Interviewer: The surface this nanobody covers is a mostly helical patch on a bacterial alkaline-shock protein.

The target sequence is: MVAHSRPPGKTTVAPEVLVTIARLTTLGIPGVNRLATYPGEVNRLFDRGASEGVKINVEDDKVYIDIYVILNRDVNVREVARNIQAQVARAITEMVGMEVGRVNVHIEDIQY

The starting binder is: EVQLVESGGGLVQAGGSLRLSCVASGITIEDELLAWYRQPPGNERDWVATIGRSETLYADSVKGRFTVSRDNAKNTLYLQMNSLEPEDTATYYCWDNRYNIWGQGTLVTVSS

This is the structural model for those sequences.
């Protein structure tokens, strides 16, 4: 019987931590006003991020992220979206070491 | 030009405390996603702590001992390290996610 604890390894990351990383990263990007908040019908584990503007799905050891945002007026929408995609993917990879499969950005509104 | 400069490292006995600083120039750190990493001698760089607009995250190995904070007026990121252990010996780096910029590091040595 091998009852030893495993050697220390990489940090185990709860899905809520992934949502938090995505939210914090997105809110720091110039041109982002806020995350779009939806009144959710169901607050399931995989759908919790949608009510907070982030939906996370982990499949085949890859992270798939959907981010729902409201942007400031007079911004280059395509540039902001690319920044969100790149910076969220980088943050996940660098902070938790997981591979990102896709980051989808959904522009729900423009403020003003 | 974006620069991050760490300071505050040094030699400290186990159980002691140190406060690291990371002064940013060329960017305003308010709302930025910023992180501390460390590289133990002969090992890979490990994530330590992240600060965003309203939340902080910590690696399990440092929770309760380390505190990340920022002073927007001084454009400076801090890492308060308490209850230091020999395993905390490493070069500590600050990182800005938006520009993917790393500082040059500050060495922390914890002796028994």
């Amino acid at each position: 019987m091998v009852a030893h604890s495993r050697p220390p390894g990489k940090t185990t990351v709860a899905p809520e931590v992934l949502v938090t990383i995505a939210r914090l990263t997105t809110l720091g990007i110039p041109g982002v006003n806020r995350l779009a908040t939806y009144p959710g019908e169901v607050n399931r584990l995989f759908d919790r991020g949608a009510s907070e503007g982030v939906k996370i799905n982990v499949e085949d050891d890859k992270v798939y992220i959907d981010i729902y945002v409201i942007l400031n007026r007079d911004v280059n929408v395509r540039e902001v979206a690319r920044n969100i995609q790149a910076q969220v993917a980088r943050a996940i990879t660098e902070m938790v070491g997981m591979e990102v499969g896709r980051v989808n950005v959904h522009i729900e509104d423009i403020q003003y | 030009e974006v620069q991050l400069v760490e300071s505050g490292g040094g030699l400290v006995q186990a159980g002691g405390s140190l406060r690291l600083s990371c002064v940013a120039s060329g960017i305003t750190i308010e709302d930025e996603l910023l992180a501390w990493y460390r590289q133990p001698p002969g090992n890979e760089r490990d994530w330590v702590a992240t600060i965003g607009r309203s939340e902080t995250l910590y690696a399990d190995s440092v929770k309760g001992r380390f505190t990340v904070s920022r002073d927007n007026a001084k454009n400076t990121l801090y890492l308060q390290m308490n209850s230091l252990e020999p395993e905390d010996t490493a070069t500590y780096y600050c990182w800005d996610n938006r520009y993917n910029i790393w500082g040059q590091g500050t060495l922390v040595t914890v002796s028994s």

How do they meet?

Designer: Numbering each chain sequentially, binder Leu33, Trp47, Thr50 and Leu57 cover a largely hydrophobic area that includes target Ile21, Leu24 and Met95. Binder Glu55 pairs with target Arg23, while CDR3 lies against target Gln87, Arg90 and Glu94. These complexes are computed models, and every binding outcome is a prediction rather than a measurement. Each variant is built on the best design so far, the template, and its edits are kept only if it does better.

Interviewer: Is p.Asp31Gly/p.Leu33Phe/p.Arg53Leu predicted to be a stronger binder than the template, or a weaker one?

Designer: A much weaker one, with no reliable modelled pose. In the template, binder Leu33 rests on target Leu24 and Thr25, binder Arg53 meets target Leu27, and binder Asp31 grazes target Gly28. Phenylalanine may crowd the helix, but any of the edits could be responsible.

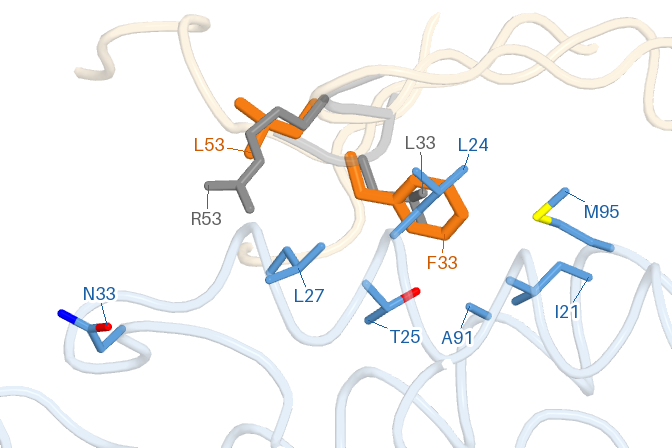
The p.Leu33Phe/p.Arg53Leu edits, with old side chains gray, new ones orange, and target residues including Leu24, Thr25 and Leu27 blue. Each close-up shows one of several predicted models, with close polar atoms joined by dashes; the text follows the consensus of the predictions, so the two can differ.

Interviewer: Is p.Glu30Lys/p.Leu57Val/p.Asn97Phe likely to make the binder stickier?

Designer: Yes, it is predicted to be stickier, and becomes the template. Binder Phe97 gives up asparagine's hydrogen bond to the target Gln87 backbone, keeps its own backbone bond to target Arg90, and nestles among target Thr25, Gln87, Arg90, Ala91 and Met95. The pose shifts, and binder position 57 trades target Ile21 for Val17 while staying on Thr20. Binder position 30 has no lasting contact either way. Burying the ring plausibly helps, though its contribution isn't isolated.

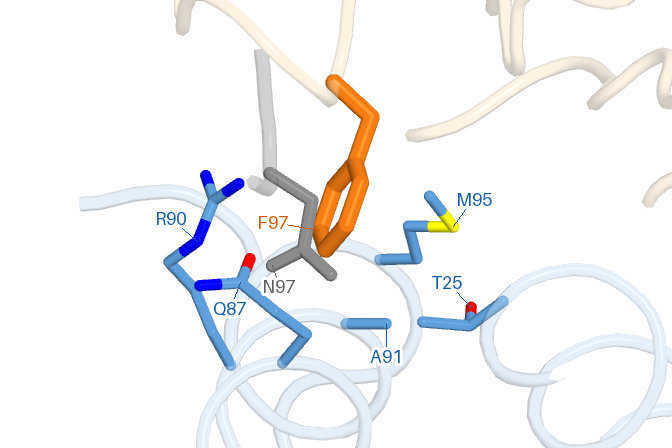
The p.Asn97Phe edit among target Thr25, Gln87, Arg90, Ala91 and Met95.

Interviewer: Which direction does predicted affinity move with p.Leu33Phe/p.Thr50Ser/p.Tyr58Arg?

Designer: Sharply downward, and the binder's placement becomes uncertain. The template's Leu33 and Thr50 both touch target Met95, while its Tyr58 only brushes target Val17. Enlarging one partner of that methionine and removing a methyl group from another may spoil the fit.

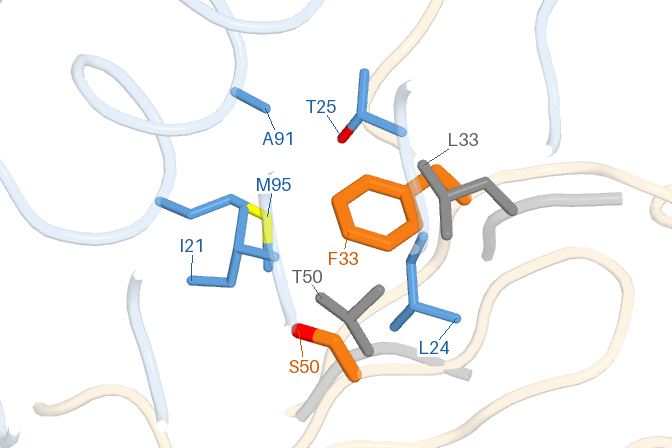
The p.Leu33Phe/p.Thr50Ser edits near target Leu24, Thr25 and Met95.

Interviewer: Is p.Arg53His/p.Glu55Arg/p.Phe97His expected to bind more tightly than the template?

Designer: No, far less tightly, with no dependable predicted complex. Binder Glu55 forms a salt bridge with target Arg23, so arginine there would bring like charges together. Histidine also offers a smaller, more polar ring than binder Phe97. Binder Arg53 has little contact to lose in this template.

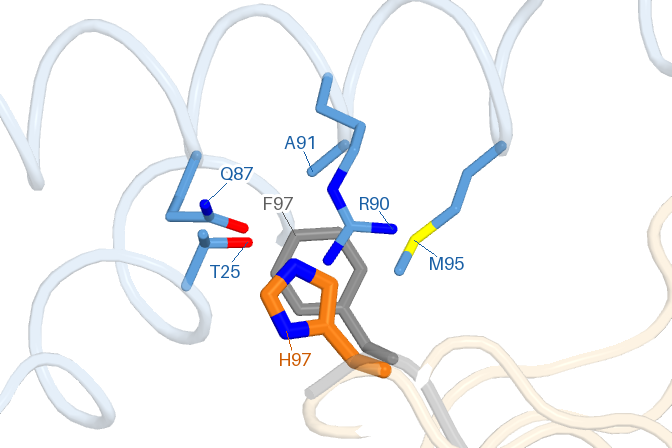
The p.Phe97His edit, laid onto the template's pose, beside target Arg90, Ala91 and Met95.

Interviewer: With p.Leu33Phe/p.Gly52Leu/p.Asn100Phe, does the modelled binder become less sticky?

Designer: Yes, much less sticky in the prediction, and no clear pose emerges. The template's Leu33 lies against target Leu24, its Gly52 skims that same residue, and its Asn100 skims target Arg90 and Glu94. All the edits add bulk, so crowding is a reasonable guess.

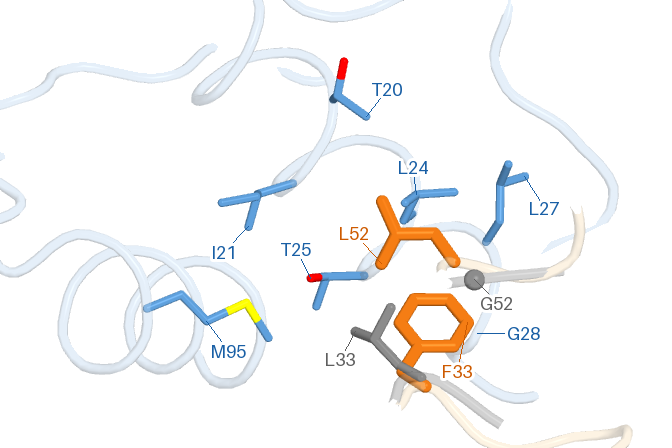
The p.Leu33Phe/p.Gly52Leu edits, overlaid on the template's pose, near target Leu24, Thr25 and Met95.

Interviewer: Does p.Glu55Asp/p.Phe97Glu/p.Arg98Lys weaken or strengthen the binder's grip?

Designer: It greatly weakens the predicted grip, leaving the pose unresolved. The edits at binder positions 55 and 98 preserve charge, although aspartate has less reach toward target Arg23. Glutamate at binder position 97 would put a charge against target Ala91 and Met95, where shedding its water is probably costly.

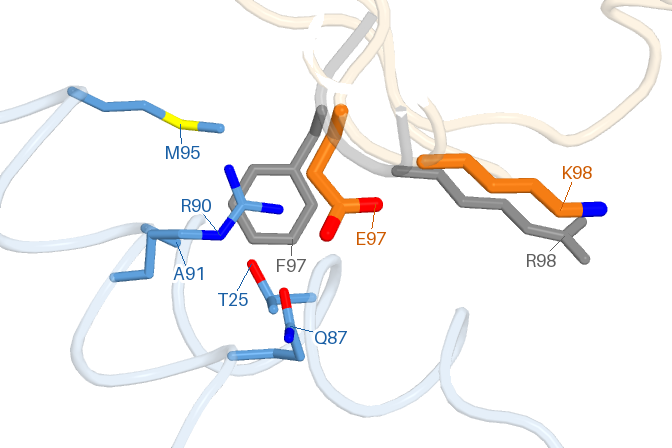
The p.Phe97Glu/p.Arg98Lys edits, placed on the template's pose, with target Gln87, Arg90 and Met95.

Interviewer: Which better describes p.Leu33Ala/p.Thr50Gln/p.Trp95Tyr, a stronger binder or a weaker one?

Designer: A far weaker one, by prediction, without a trustworthy pose. Binder Leu33, Thr50 and Trp95 all contact target Met95 in the template. Shrinking two of them and making the other longer and more polar may dismantle the cover over that methionine.

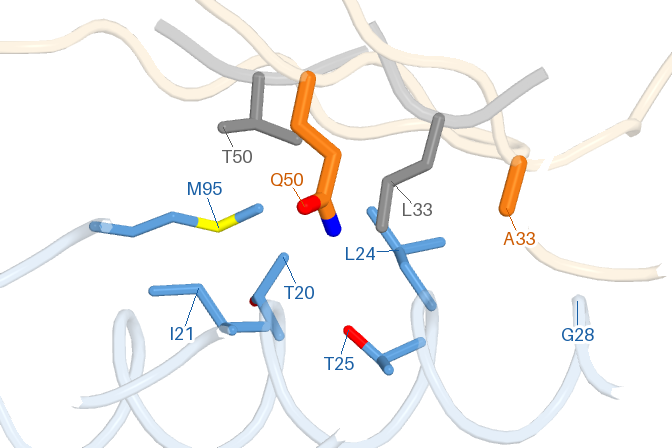
The p.Leu33Ala/p.Thr50Gln edits beside target Ile21, Leu24 and Met95.

Interviewer: Is p.Thr28Asn/p.Leu33Val/p.Leu34Met likely to make it stickier?

Designer: Yes, it is computed to be stickier, and all three edits enter the template. Binder Val33 keeps target Leu24 but lets go of Thr25 and Met95, while binder Thr50 gains contact with target Leu24 and binder Glu55 loses it. Binder positions 28 and 34 make no persistent contact before or after. Valine may let its neighbours settle better, but the contacts don't clearly explain the gain.

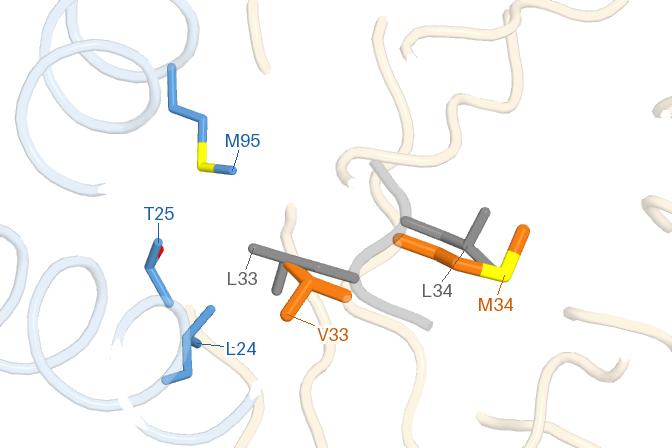
The p.Leu33Val/p.Leu34Met edits with target Leu24, Thr25 and Met95.

Interviewer: Where does computed affinity go with p.Thr50Gly/p.Arg53Gly/p.Phe97Gln?

Designer: Steeply downward, with no convincing arrangement in the model. Glycine removes the binder Thr50 side chain from target Leu24 and Met95, and glutamine replaces the aromatic ring beside target Ala91. Two new glycines could also make CDR2 floppier.

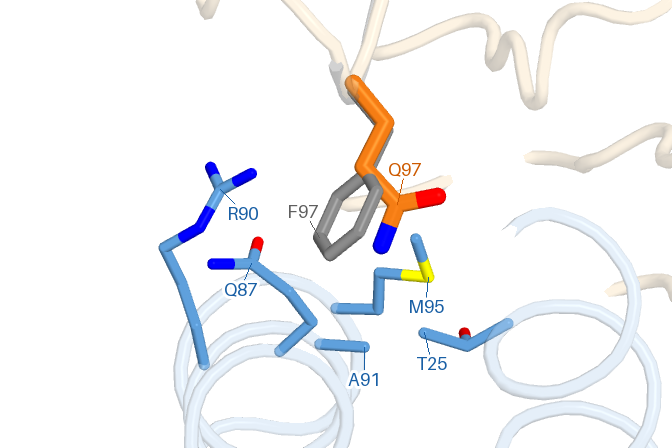
The p.Phe97Gln edit, laid onto the template's pose, among target Thr25, Ala91 and Met95.

Interviewer: Does p.Gly52Leu/p.Val57Phe/p.Tyr58Glu bind more tightly than the template?

Designer: No, it is predicted to bind far less tightly, and cannot be placed reliably. Binder Val57 sits against target Val17 and Thr20, with binder Gly52 and Tyr58 just reaching the same helix. There may be too little room for leucine and phenylalanine, and the added charge is another possible cause.

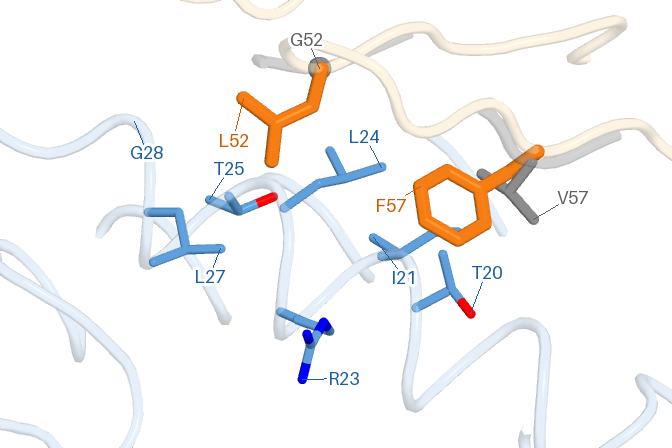
The p.Gly52Leu/p.Val57Phe edits, overlaid on the template's pose, near target Thr20, Ile21 and Leu24.

Interviewer: With p.Gly52Leu/p.Phe97Pro/p.Asn100Val, does the binder become less sticky?

Designer: Yes, the prediction is much less sticky, with no settled pose. Binder Phe97 supplies both a ring and a backbone hydrogen bond to target Arg90. Proline restricts the backbone and lacks an amide hydrogen, so it could disturb the bond as well as the packing. The other edits, at lightly contacting positions, may contribute too.

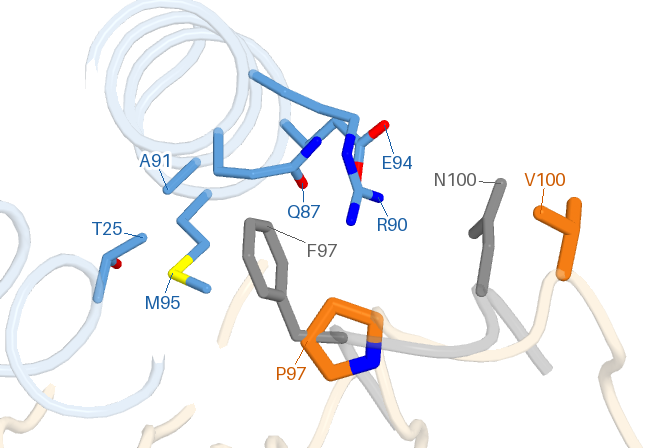
The p.Phe97Pro/p.Asn100Val edits, placed on the template's pose, with target Arg90, Glu94 and Met95.

Interviewer: Does p.Val33Thr/p.Arg53Lys/p.Asn100Val weaken or strengthen the grip?

Designer: It weakens the expected grip severely, and the docking becomes uncertain. Threonine resembles binder Val33 in shape but brings a hydroxyl toward hydrophobic target Leu24, which may be unfavorable. Binder Arg53 and Asn100 make only glancing contacts here, so the size of the drop is hard to explain.

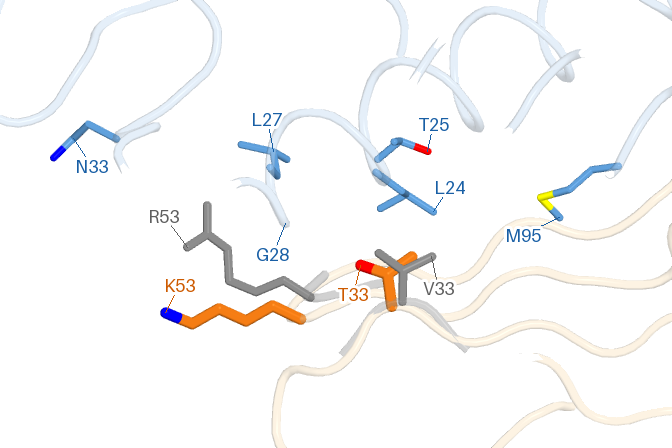
The p.Val33Thr/p.Arg53Lys edits near target Leu24, Leu27 and Asn33.

Interviewer: Is p.Val57Ala/p.Arg98Ala/p.Asn100Asp a stronger binder than the template, or a weaker one?

Designer: A much weaker one in the model, lacking a credible pose. Alanine removes the branches with which binder Val57 meets target Val17 and Thr20. Binder Arg98 and Asn100 hardly reach the target, so lost packing is a plausible cause, though CDR3 also becomes more negative near target Glu94.

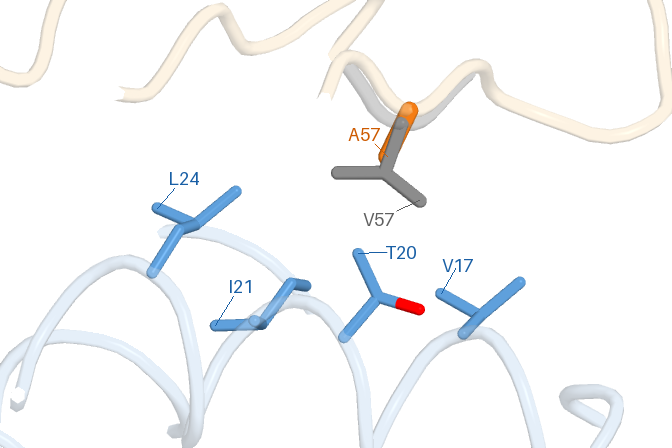
The p.Val57Ala edit, laid onto the template's pose, beside target Val17, Thr20 and Ile21.

Interviewer: Is p.Thr50Phe/p.Arg53Ser/p.Glu55Asp likely to make the binder stickier?

Designer: No, it is predicted to be far less sticky. The pose shifts: binder Phe50 meets target Ile21 in place of Leu24 and keeps Met95, while binder Trp47 loses both target Ile21 and Met95. Binder Ser53 has no stable contact. The new ring may displace the tryptophan, and the salt bridge to target Arg23, which binder Asp55 retains, isn't enough to compensate.

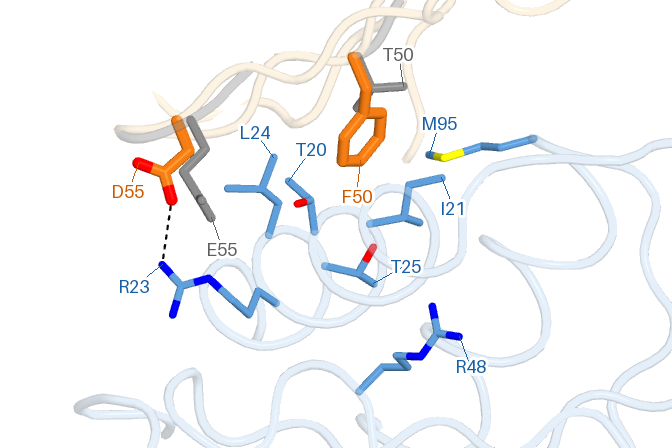
The p.Thr50Phe/p.Glu55Asp edits with target Ile21, Arg23, Leu24 and Met95.

Interviewer: Which way does affinity move with p.Glu32Lys/p.Arg98Ala/p.Tyr99Gly?

Designer: Strongly upward in the prediction, making this the template. Binder positions 32 and 99 have no sustained contact before or after, and position 98 still only grazes target Arg90. Binder Trp95 moves from target Met95 to Glu94. That hardly explains so large a gain. Removing a positive charge near target Arg90 or changing loop shape might help, but p.Arg98Ala also appears in a variant that fares badly.

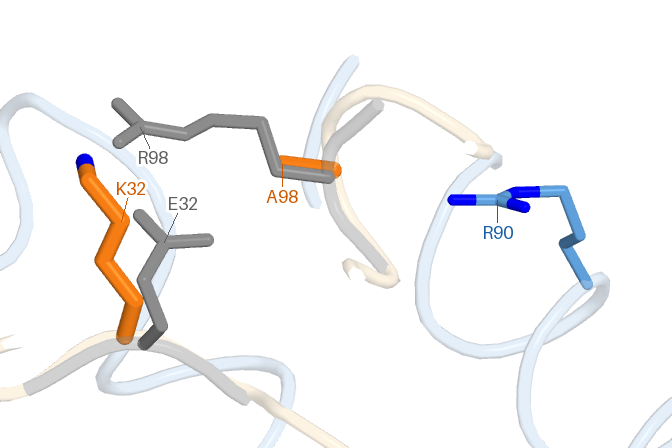
The p.Glu32Lys/p.Arg98Ala edits with target Arg90.

Interviewer: Does p.Glu55Ser/p.Val57Asp/p.Phe97Ile bind more tightly than this template?

Designer: No, far less tightly, as computed, and without a well-defined pose. Serine cannot form the salt bridge to target Arg23, and aspartate puts a charge beside target Val17. Isoleucine keeps binder position 97 hydrophobic but may not span the same surface as a flat ring.

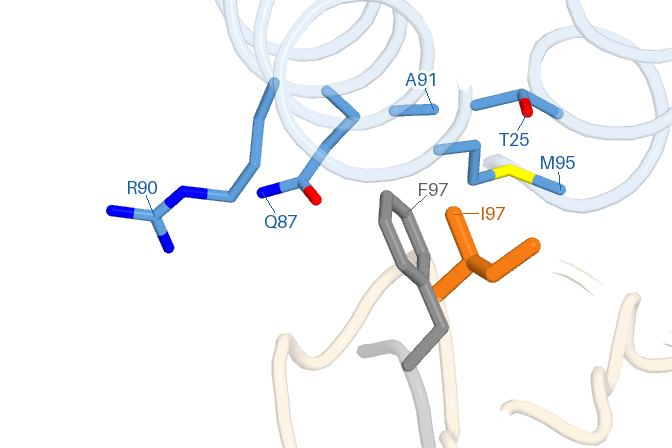
The p.Phe97Ile edit among target Thr25, Arg90, Ala91 and Met95.

Interviewer: With p.Val33Ile/p.Arg53Val/p.Val57Leu, does the binder become less sticky?

Designer: Yes, it is expected to be much less sticky, and its position is unclear. In this template, binder Arg53 leans on target Leu27 and hydrogen-bonds to the target Asn33 backbone, a bond valine's side chain cannot make. The other edits each add a carbon against the helix. Leucine at binder position 57 is compatible with the starting pose, so the combination may be what matters.

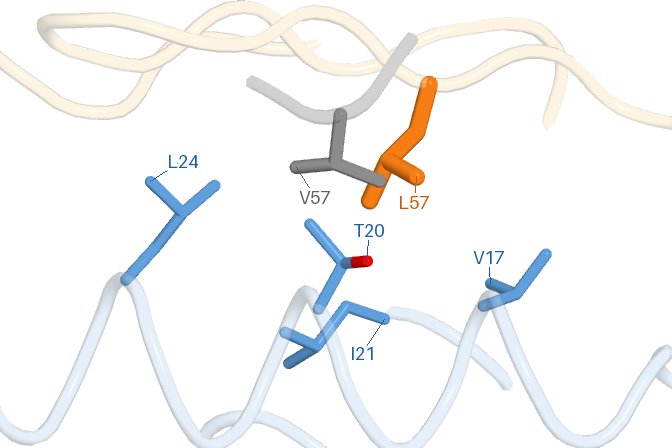
The p.Val57Leu edit beside target Val17, Thr20, Ile21 and Leu24.

Interviewer: Does p.Phe97Asn/p.Ala98Gln/p.Gly99Arg weaken or strengthen the grip?

Designer: It weakens the predicted grip. Binder Asn97 keeps the backbone bond to target Arg90 but loses the ring's packing. Binder Gln98 picks up target Gln87, while binder Arg99 finds no steady partner. The pose shifts, and binder Tyr37 loses its hydrogen bond to the target Glu94 backbone. This again suggests that the ring matters, without isolating it.

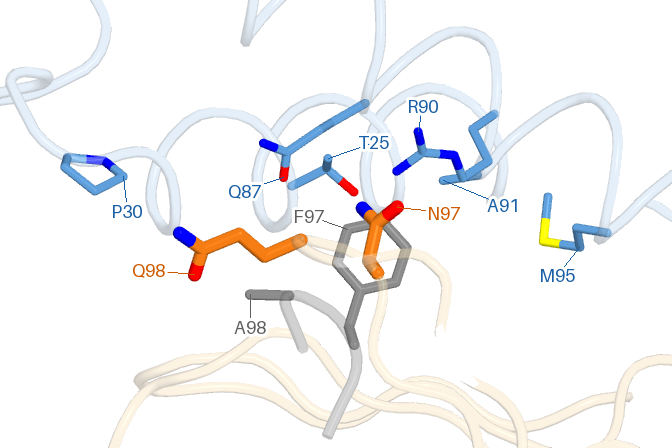
The p.Phe97Asn/p.Ala98Gln edits near target Gln87, Arg90 and Met95.

Interviewer: Which design comes out best overall?

Designer: The one carrying p.Glu30Lys/p.Leu57Val/p.Asn97Phe, p.Thr28Asn/p.Leu33Val/p.Leu34Met and p.Glu32Lys/p.Arg98Ala/p.Tyr99Gly. It is predicted to bind far better than the start, with a confidently modelled interface.

Its sequence is: EVQLVESGGGLVQAGGSLRLSCVASGINIKDKVMAWYRQPPGNERDWVATIGRSETVYADSVKGRFTVSRDNAKNTLYLQMNSLEPEDTATYYCWDFAGNIWGQGTLVTVSS

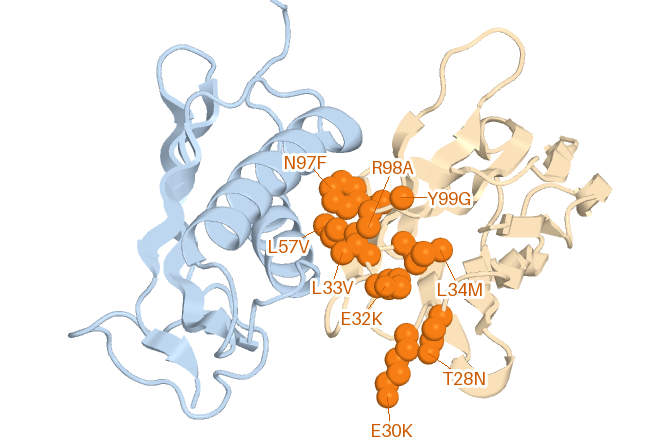
The whole final complex, with the target pale blue, the binder pale orange, and side chains that differ from the start as orange spheres.

Interviewer: So what does this target want from a binder?

Designer: The predictions favor a closely fitted hydrophobic centre. That means phenylalanine at binder position 97, against target Thr25, Gln87, Arg90, Ala91 and Met95, with binder Trp47 also covering the methionine. Compact, branched side chains suit the rest: binder Val33 on target Leu24, binder Thr50 on target Leu24 and Met95, and binder Val57 on target Val17 and Thr20.

Around that centre, they favor an acid at binder position 55 for target Arg23, binder Arg53 reaching target Leu27 and Asn33, and binder Tyr37 and Trp95 at target Glu94. Loop residues with little direct contact can matter greatly too.

They disfavor variants with aromatic bulk at binder positions 33, 50 or 57, those side chains cut down to alanine or glycine, leucine at 52, or replacements for Phe97. Because the edits come in groups, each of these preferences is an inference from combinations.